# Antibody Fv variants against UPF0250 protein A9R00_04370

The target is UPF0250 protein A9R00_04370 from Oceanospirillales: MPIKSTLPKGALSGNKTPKDAPKIEFPCANYPVKVVGQCIAGYDTIVIEVMRRYDPSLDISKVHAKDSAKGTFRSITLYINATGKDQLEKLHAELTSLDCVKMVM

The starting Fv, with its heavy chain (HC) and light chain (LC) each numbered sequentially: VH: QVQLVQSGAEVKKPGASVKVSCKASGYTFTSYPLNWMRQAPGQGLEWMGWISPPIGRLKYADKFQGRVTFTLDTSISTAYMELSRLRSDDTAVYYCARMPYWSPFYFAYWGQGTLVTVSS VL: DVVMTQSPLSLPVTLGQPASISCRSSQSLVNFWGNTLLHWYLQKPGQSPQLLIYKASNRASGVPDRFSGSGSGTDFTLKISRVEAEDVGVYYCMQSIQEPLTFGQGTKLEIK

In silico complex, binder last:
Amino acid sequence: MPIKSTLPKGALSGNKTPKDAPKIEFPCANYPVKVVGQCIAGYDTIVIEVMRRYDPSLDISKVHAKDSAKGTFRSITLYINATGKDQLEKLHAELTSLDCVKMVM
Amino acid sequence: QVQLVQSGAEVKKPGASVKVSCKASGYTFTSYPLNWMRQAPGQGLEWMGWISPPIGRLKYADKFQGRVTFTLDTSISTAYMELSRLRSDDTAVYYCARMPYWSPFYFAYWGQGTLVTVSS
Amino acid sequence: DVVMTQSPLSLPVTLGQPASISCRSSQSLVNFWGNTLLHWYLQKPGQSPQLLIYKASNRASGVPDRFSGSGSGTDFTLKISRVEAEDVGVYYCMQSIQEPLTFGQGTKLEIK
Repeated sequence: MPIKSTLPKGALSGNKTPKDAPKIEFPCANYPVKVVGQCIAGYDTIVIEVMRRYDPSLDISKVHAKDSAKGTFRSITLYINATGKDQLEKLHAELTSLDCVKMVM
Repeated sequence: QVQLVQSGAEVKKPGASVKVSCKASGYTFTSYPLNWMRQAPGQGLEWMGWISPPIGRLKYADKFQGRVTFTLDTSISTAYMELSRLRSDDTAVYYCARMPYWSPFYFAYWGQGTLVTVSS
Repeated sequence: DVVMTQSPLSLPVTLGQPASISCRSSQSLVNFWGNTLLHWYLQKPGQSPQLLIYKASNRASGVPDRFSGSGSGTDFTLKISRVEAEDVGVYYCMQSIQEPLTFGQGTKLEIK
């Protein structure tokens, strides 16, 4: 059973969810997005290309990559200028649709 | 459209080194990894590794570790594969290849190949 | 390493007849999404390899529908329903479930 996203319910600003949801004020610089996927060349590239469409100012020099102990999965963390709830929701949806992505946090 | 154009055939003696170039066009060179494969005469394809500009990383297949070096010259959109301490069984056609835009799992674009002949 | 074994290694075929090529992997090629990471390439004489089938059964752009791929897990088949002269070459299966990426030995298809 695939696990594509762990974004907490109501993490985005302006939510209709009860009081326990965190508020995010936009724009939010250096918003971390962690993607876990298959440990193969090109997985990183596909993730970075999606991220660039949602943040053209993306600084790829800040890419933080880590392989699992068995080398089965790779996580990459990128920091985006988060400009709104709609942007983040669309970004997460597109990332989770990729055939090389297991989880987005 | 994506093109990968490789350097011409080379003849080398055992113990020498060879440096094969792969000039890319039709895409943002620094956005995609390049993979290297080789094919000995009458033999199948063998993966040698990759170099990835976006993440500043590379990987060599264990078989070639210590003898192969991948480098880039981004100013001319060119990747290089250098194989040192050549032996006769390094005689092969060497290929660079790139994934399609939508999937990292297979190669859609291949260079024309570079024959390297190692003979004493 | 994942070992890929093709059979037959040589395949003479009469024009217009079907052809079938087998590829077997030493382990499952199914990833966490259920995608089967087995691909087929054709290398025509004097050319670079070209992608034919990806993810076991999907034809690459421009590939005629006489080519079909099937299989799951560790056993895979490439079929050509009616061989044409342009189908001559060496067919390779490749796995991308893990590095190092590995290819089968190749199947040379010839018109007899």

All structures and binding outcomes here are computed predictions, not measurements.

## CDR-H2 and the light chain around target D99

HC S52E, in CDR-H2, ranks far worse than the start. The serine only grazes T45, on a target helix, and the glutamate mutant cannot be placed reliably, so there are no new contacts to explain the drop.

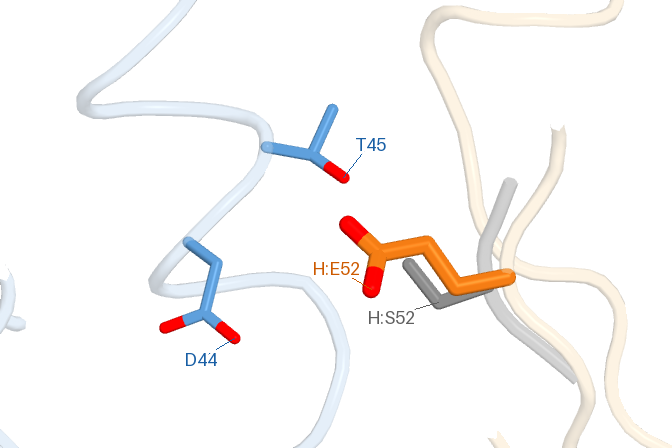
HC S52E overlaid on the earlier pose near target D44 and T45, with the old side chain gray, the new one orange and target residues blue. Here and below, any dashes link polar atoms that lie close in one sampled model; the text counts only contacts that most of the models share.

LC K55H, in CDR-L2, is predicted to be severely damaging. The lysine forms a salt bridge with D99 in a target loop. A shorter, mostly neutral histidine would probably lose that pairing, although the mutant's pose is too uncertain to confirm it.

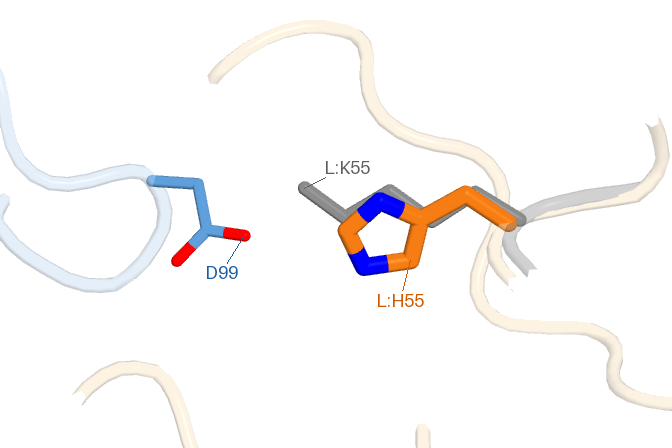
LC K55H overlaid on the earlier pose beside target D99.

LC W33R, in CDR-L1, is predicted to improve binding and becomes the running best. The tryptophan lies against target P2, K4 and D99 and hydrogen-bonds to the V101 backbone. Arginine stays against D99 and bonds to the backbone of target T96, S97 and L98, where a helix runs into a loop. Exposed carbonyls at a helix end suit a positive hydrogen-bond donor, which may explain the gain. Elsewhere, HC R57 picks up a salt bridge to target D44.

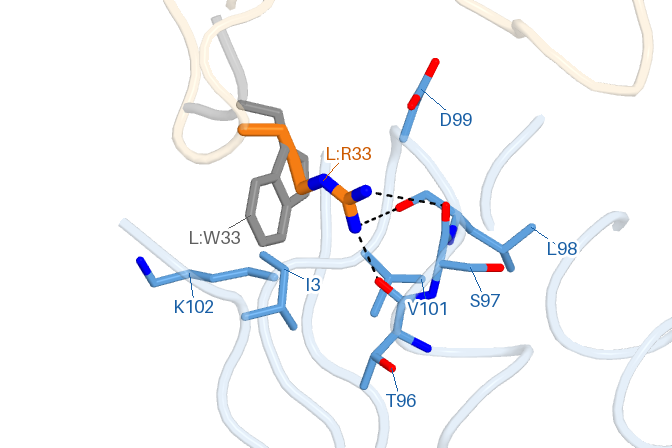
LC W33R with target T96, S97, L98, D99 and V101.

## The heavy chain along the T45 helix and neighboring loops

Together, HC S52E, P54L and W102L rank far better, and all three are carried forward. HC E52 now hydrogen-bonds to the side chain and backbone of target T45 and rests against G42, despite the nearby negative charge of D44. Where proline meets only T45, HC L54 also reaches the hydrophobic target residues I48 and I60. In CDR-H3, HC L102 settles against target I46 and L98, whereas tryptophan only brushes I46.

Better-fitting aliphatic side chains plausibly help, but no single swap can take the credit. Since S52E alone fares so badly in the starting design, its effect appears to depend on the surrounding binder sequence.

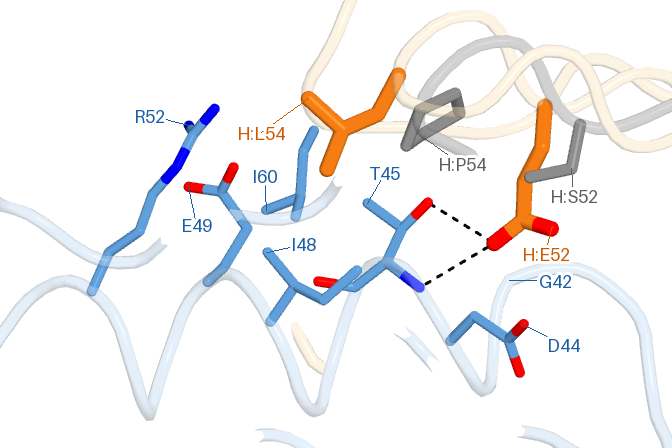
HC P54L and S52E with target G42, D44, T45, I48 and I60.

Predicted binding is sharply reduced by HC E52H. Histidine keeps a hydrogen bond to target T45 but gives up the backbone bond and the packing against G42 and T45. HC L54 also comes away from target T45 and I48, suggesting that the ring disturbs how CDR-H2 sits on the helix.

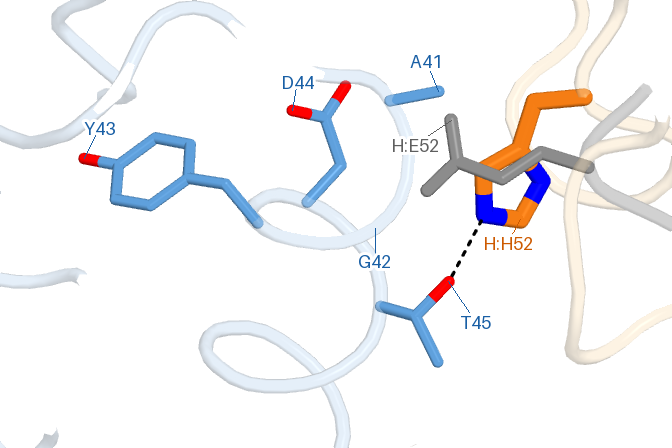
HC E52H beside the target stretch from A41 to T45.

The mutant combining HC L102G, HC F105H and LC E99D ranks worse than the running best. Glycine trades leucine's contacts with target I46 and L98 for a main-chain hydrogen bond to target D99. Histidine only skims the target surface that phenylalanine covers, made of Q38, I40, D99 and C100. In CDR-L3, the shorter aspartate loses the bond to the target A41 backbone. Any of these losses could contribute.

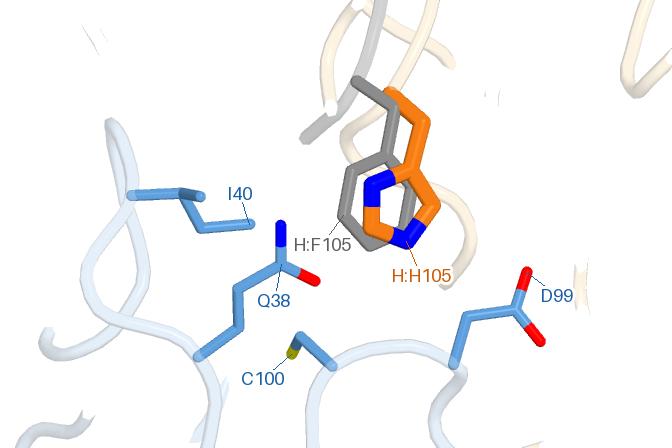
HC F105H with target Q38, I40, D99 and C100.

HC R57D, a charge reversal in CDR-H2, is expected to reduce affinity. The arginine lies against target R74, and aspartate turns that like-charge pair into a salt bridge. However, it also brings negative charge close to target D44, while HC E52 loses its contact with target G42 and its bond to the T45 backbone. With both charges present on this patch, the swap seems to exchange one repulsion for another.

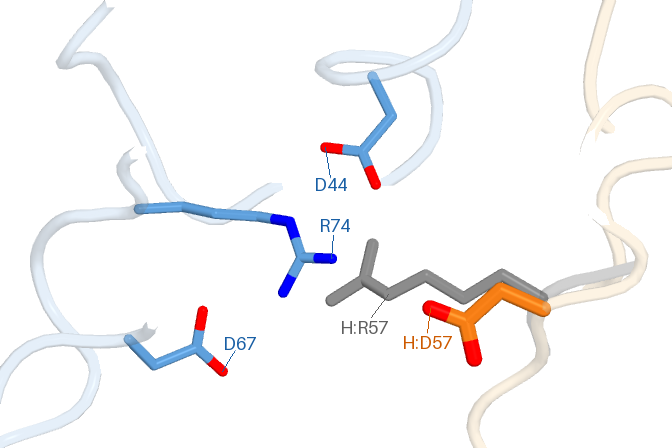
HC R57D among target D44, D67 and R74.

## Around target Q38, I40 and G42

LC E99Y is predicted to be tolerated, ranking about level with the running best, and is not kept. Tyrosine preserves the hydrogen bond to the target A41 backbone and adds contact with I40. That bond evidently needs no negative charge, and the extra packing brings no clear benefit.

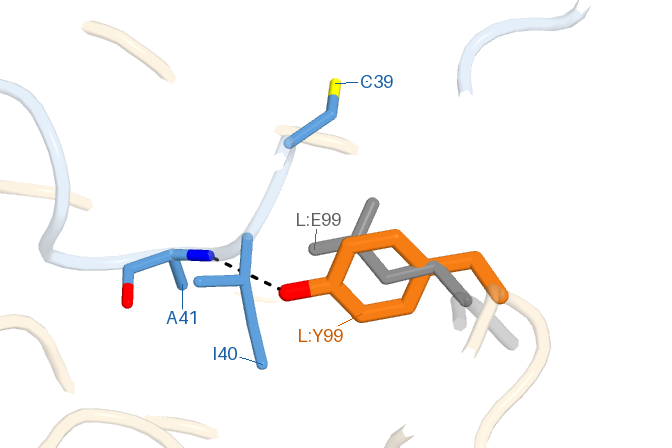
LC E99Y beside target C39, I40 and A41.

HC S31R with LC F32N and LC N35V is predicted to impair binding. Two marginal positions gain contacts: the CDR-H1 arginine forms a salt bridge with target E49, and the CDR-L1 valine leans on target D99. But LC F32 spans target G37, Q38, F73, C100, V101 and K102, and asparagine retains only K102 of these while engaging target M1. Losing that broad aromatic contact may outweigh the gains, though the swaps are not tested separately.

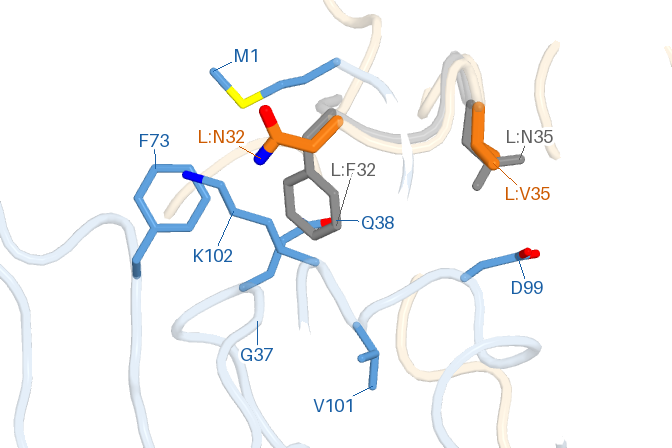
LC F32N and N35V with target M1, Q38, F73, D99 and K102.

HC M99I, in CDR-H3, is predicted to be advantageous and joins the running best. Methionine makes only glancing contact with target A41, and isoleucine is similarly peripheral to G42 and I46. HC P104 gains contact with target G42 as HC E52 loses it, and HC L102 slips off target I46. These contacts do not explain the gain; the branched side chain might help shape the loop.

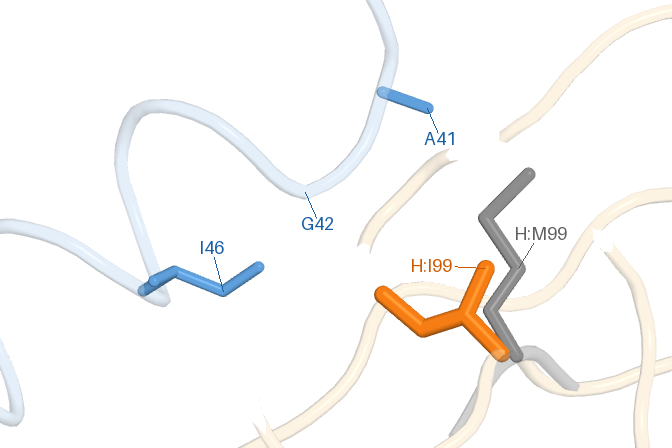
HC M99I near target A41, G42 and I46.

The conservative set HC E52D, L102F and F105L ranks worse than the new running best. Aspartate, a methylene shorter, loses the hydrogen bond to target T45. Phenylalanine at HC 102 makes little of leucine's contact with target L98, and leucine at HC 105 holds target Q38, I40 and D99 but misses C100. Length and shape seem to matter even within a chemical class, although the cost cannot be assigned to one swap.

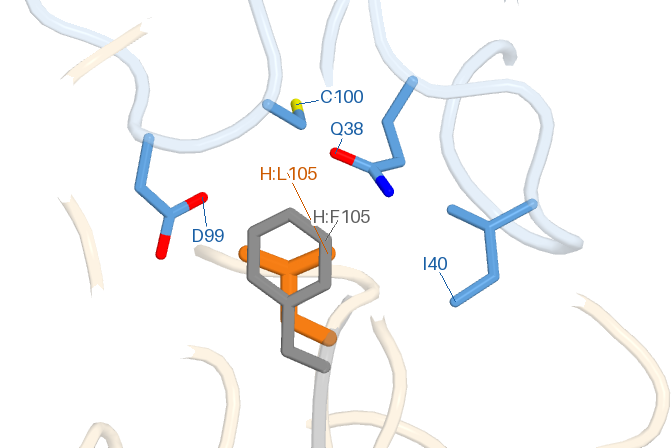
HC F105L against target Q38, I40, D99 and C100.

Combining HC L54E, HC S103Y and LC F32R greatly reduces predicted binding. No dependable pose emerges, so only the old contacts offer clues. Charges replace the leucine against target T45, I48 and I60 and the phenylalanine against the target's F73 patch, while a bulky ring replaces the serine that hydrogen-bonds to target D99. Burying charge and crowding CDR-H3 are both plausible costs.

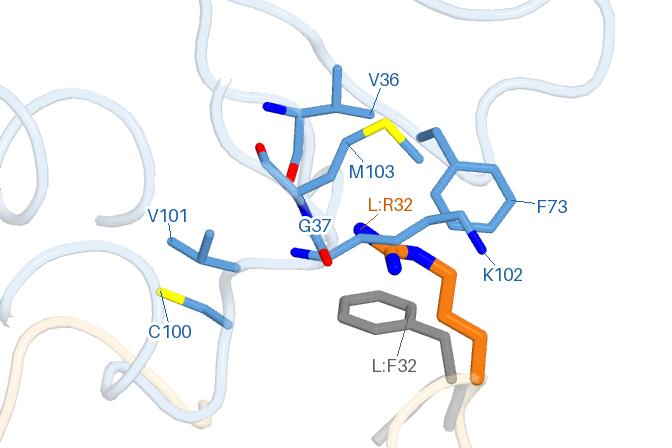
LC F32R overlaid on the earlier pose near target G37, F73, C100, V101 and K102.

## CDR-H2 and CDR-H1 at the start of the helix

HC E52H, now in the background carrying HC I99, again ranks far worse. Like glutamate, histidine hydrogen-bonds to target T45, and here it also lies against that residue. Yet HC L54 once more loses target T45 and I48, and HC L102 loses target L98. The repeated loss at HC L54 supports the idea that histidine keeps its own bond at the expense of neighboring packing.

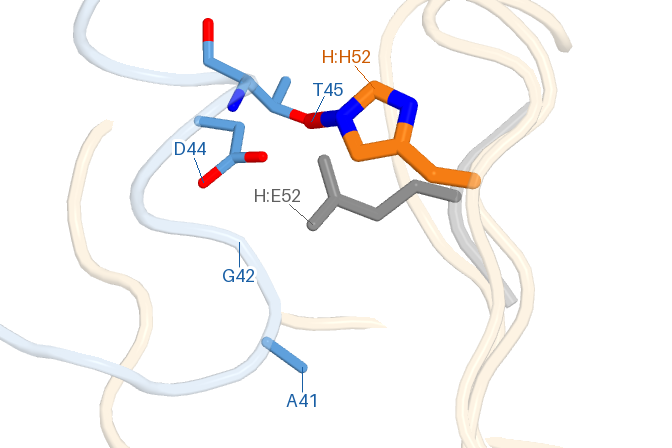
HC E52H with target A41, G42, D44 and T45.

HC P33E, HC L102G and LC N31D together are expected to reduce affinity substantially. In CDR-H1, glutamate keeps proline's contacts with target A41 and G42 and adds a bond to the G42 backbone. Glycine, however, gives up the packing against target L98, and aspartate loses asparagine's hydrogen bond to target Q38. Adding acids near target D44 and D99 may compound those losses.

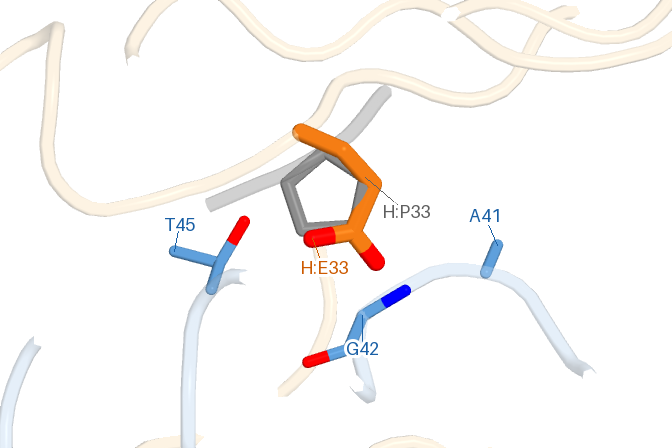
HC P33E with target A41, G42 and T45.

## CDR-L1 against the target strands

LC F32E is predicted to be strongly damaging. Glutamate forms a salt bridge with target K102 and touches M1, but abandons the ring's contacts with G37, Q38, F73, C100 and V101. As a lone swap, it ties the loss to this position and suggests that an ion pair is a poor substitute for that packing.

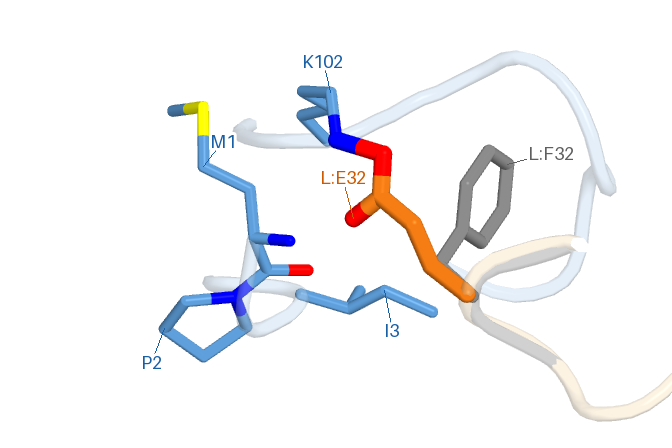
LC F32E, with the old binder overlaid on the new pose, near target M1, P2, I3 and K102.

LC F32D also ranks far worse. Aspartate makes the same salt bridge to target K102 and vacates the same patch. This time the pose shifts, and HC L102, S103 and P104 lose their respective contacts with target L98, D99 and I40. The phenylalanine may therefore help hold the whole Fv in position.

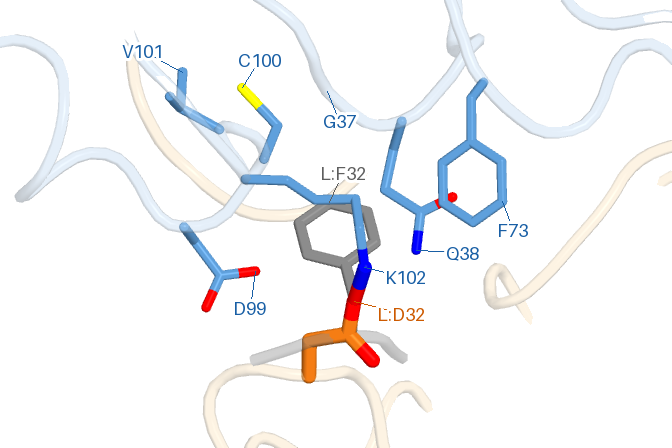
LC F32D with target G37, Q38, F73, C100, V101 and K102.

## What the target wants from a binder

The best design overall carries LC W33R and HC S52E, P54L, M99I and W102L. It ranks far better than the start, and its interface is predicted with confidence.

Its sequence is: VH: QVQLVQSGAEVKKPGASVKVSCKASGYTFTSYPLNWMRQAPGQGLEWMGWIEPLIGRLKYADKFQGRVTFTLDTSISTAYMELSRLRSDDTAVYYCARIPYLSPFYFAYWGQGTLVTVSS VL: DVVMTQSPLSLPVTLGQPASISCRSSQSLVNFRGNTLLHWYLQKPGQSPQLLIYKASNRASGVPDRFSGSGSGTDFTLKISRVEAEDVGVYYCMQSIQEPLTFGQGTKLEIK

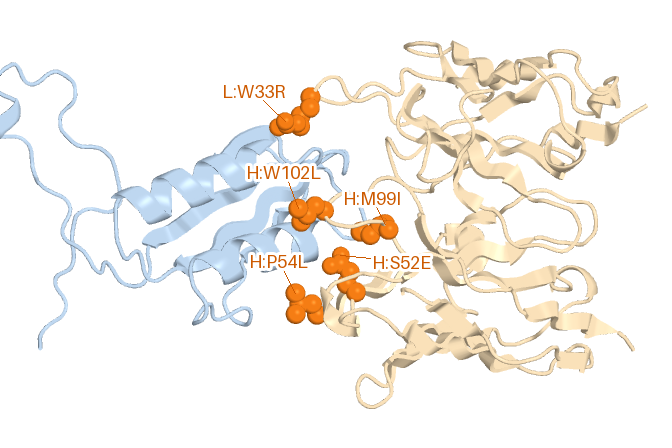
The final complex, with the target pale blue, the binder pale orange and side chains that differ from the start as orange spheres.

On the target strands and adjoining loops, the predictions favor aromatic packing: LC F32 over the patch around target F73 and K102, and probably HC F105, beside HC P104, over target I40 and C100. LC N31 and the LC I97 backbone supply hydrogen bonds to target Q38. Around target D99 they favor positive donors, with LC K55 forming the salt bridge and LC R33 bonding to the nearby backbone.

Along the target helix, the favored combination pairs HC E52, bonded to T45, with aliphatic side chains: HC L54 against target I48 and I60, HC L102 against nearby target L98, and HC I99 with little direct contact. Arginine is preferred to aspartate at HC 57, while LC 99 accepts either glutamate or tyrosine to reach the target A41 backbone.

The predictions argue against acids at LC 32 and histidine at HC 52 or LC 55. Less certainly, since the evidence comes from combined swaps, they disfavor glycine at HC 102 and glutamate at HC 54. Above all, they discourage gaining a salt bridge or hydrogen bond at the cost of broad hydrophobic packing.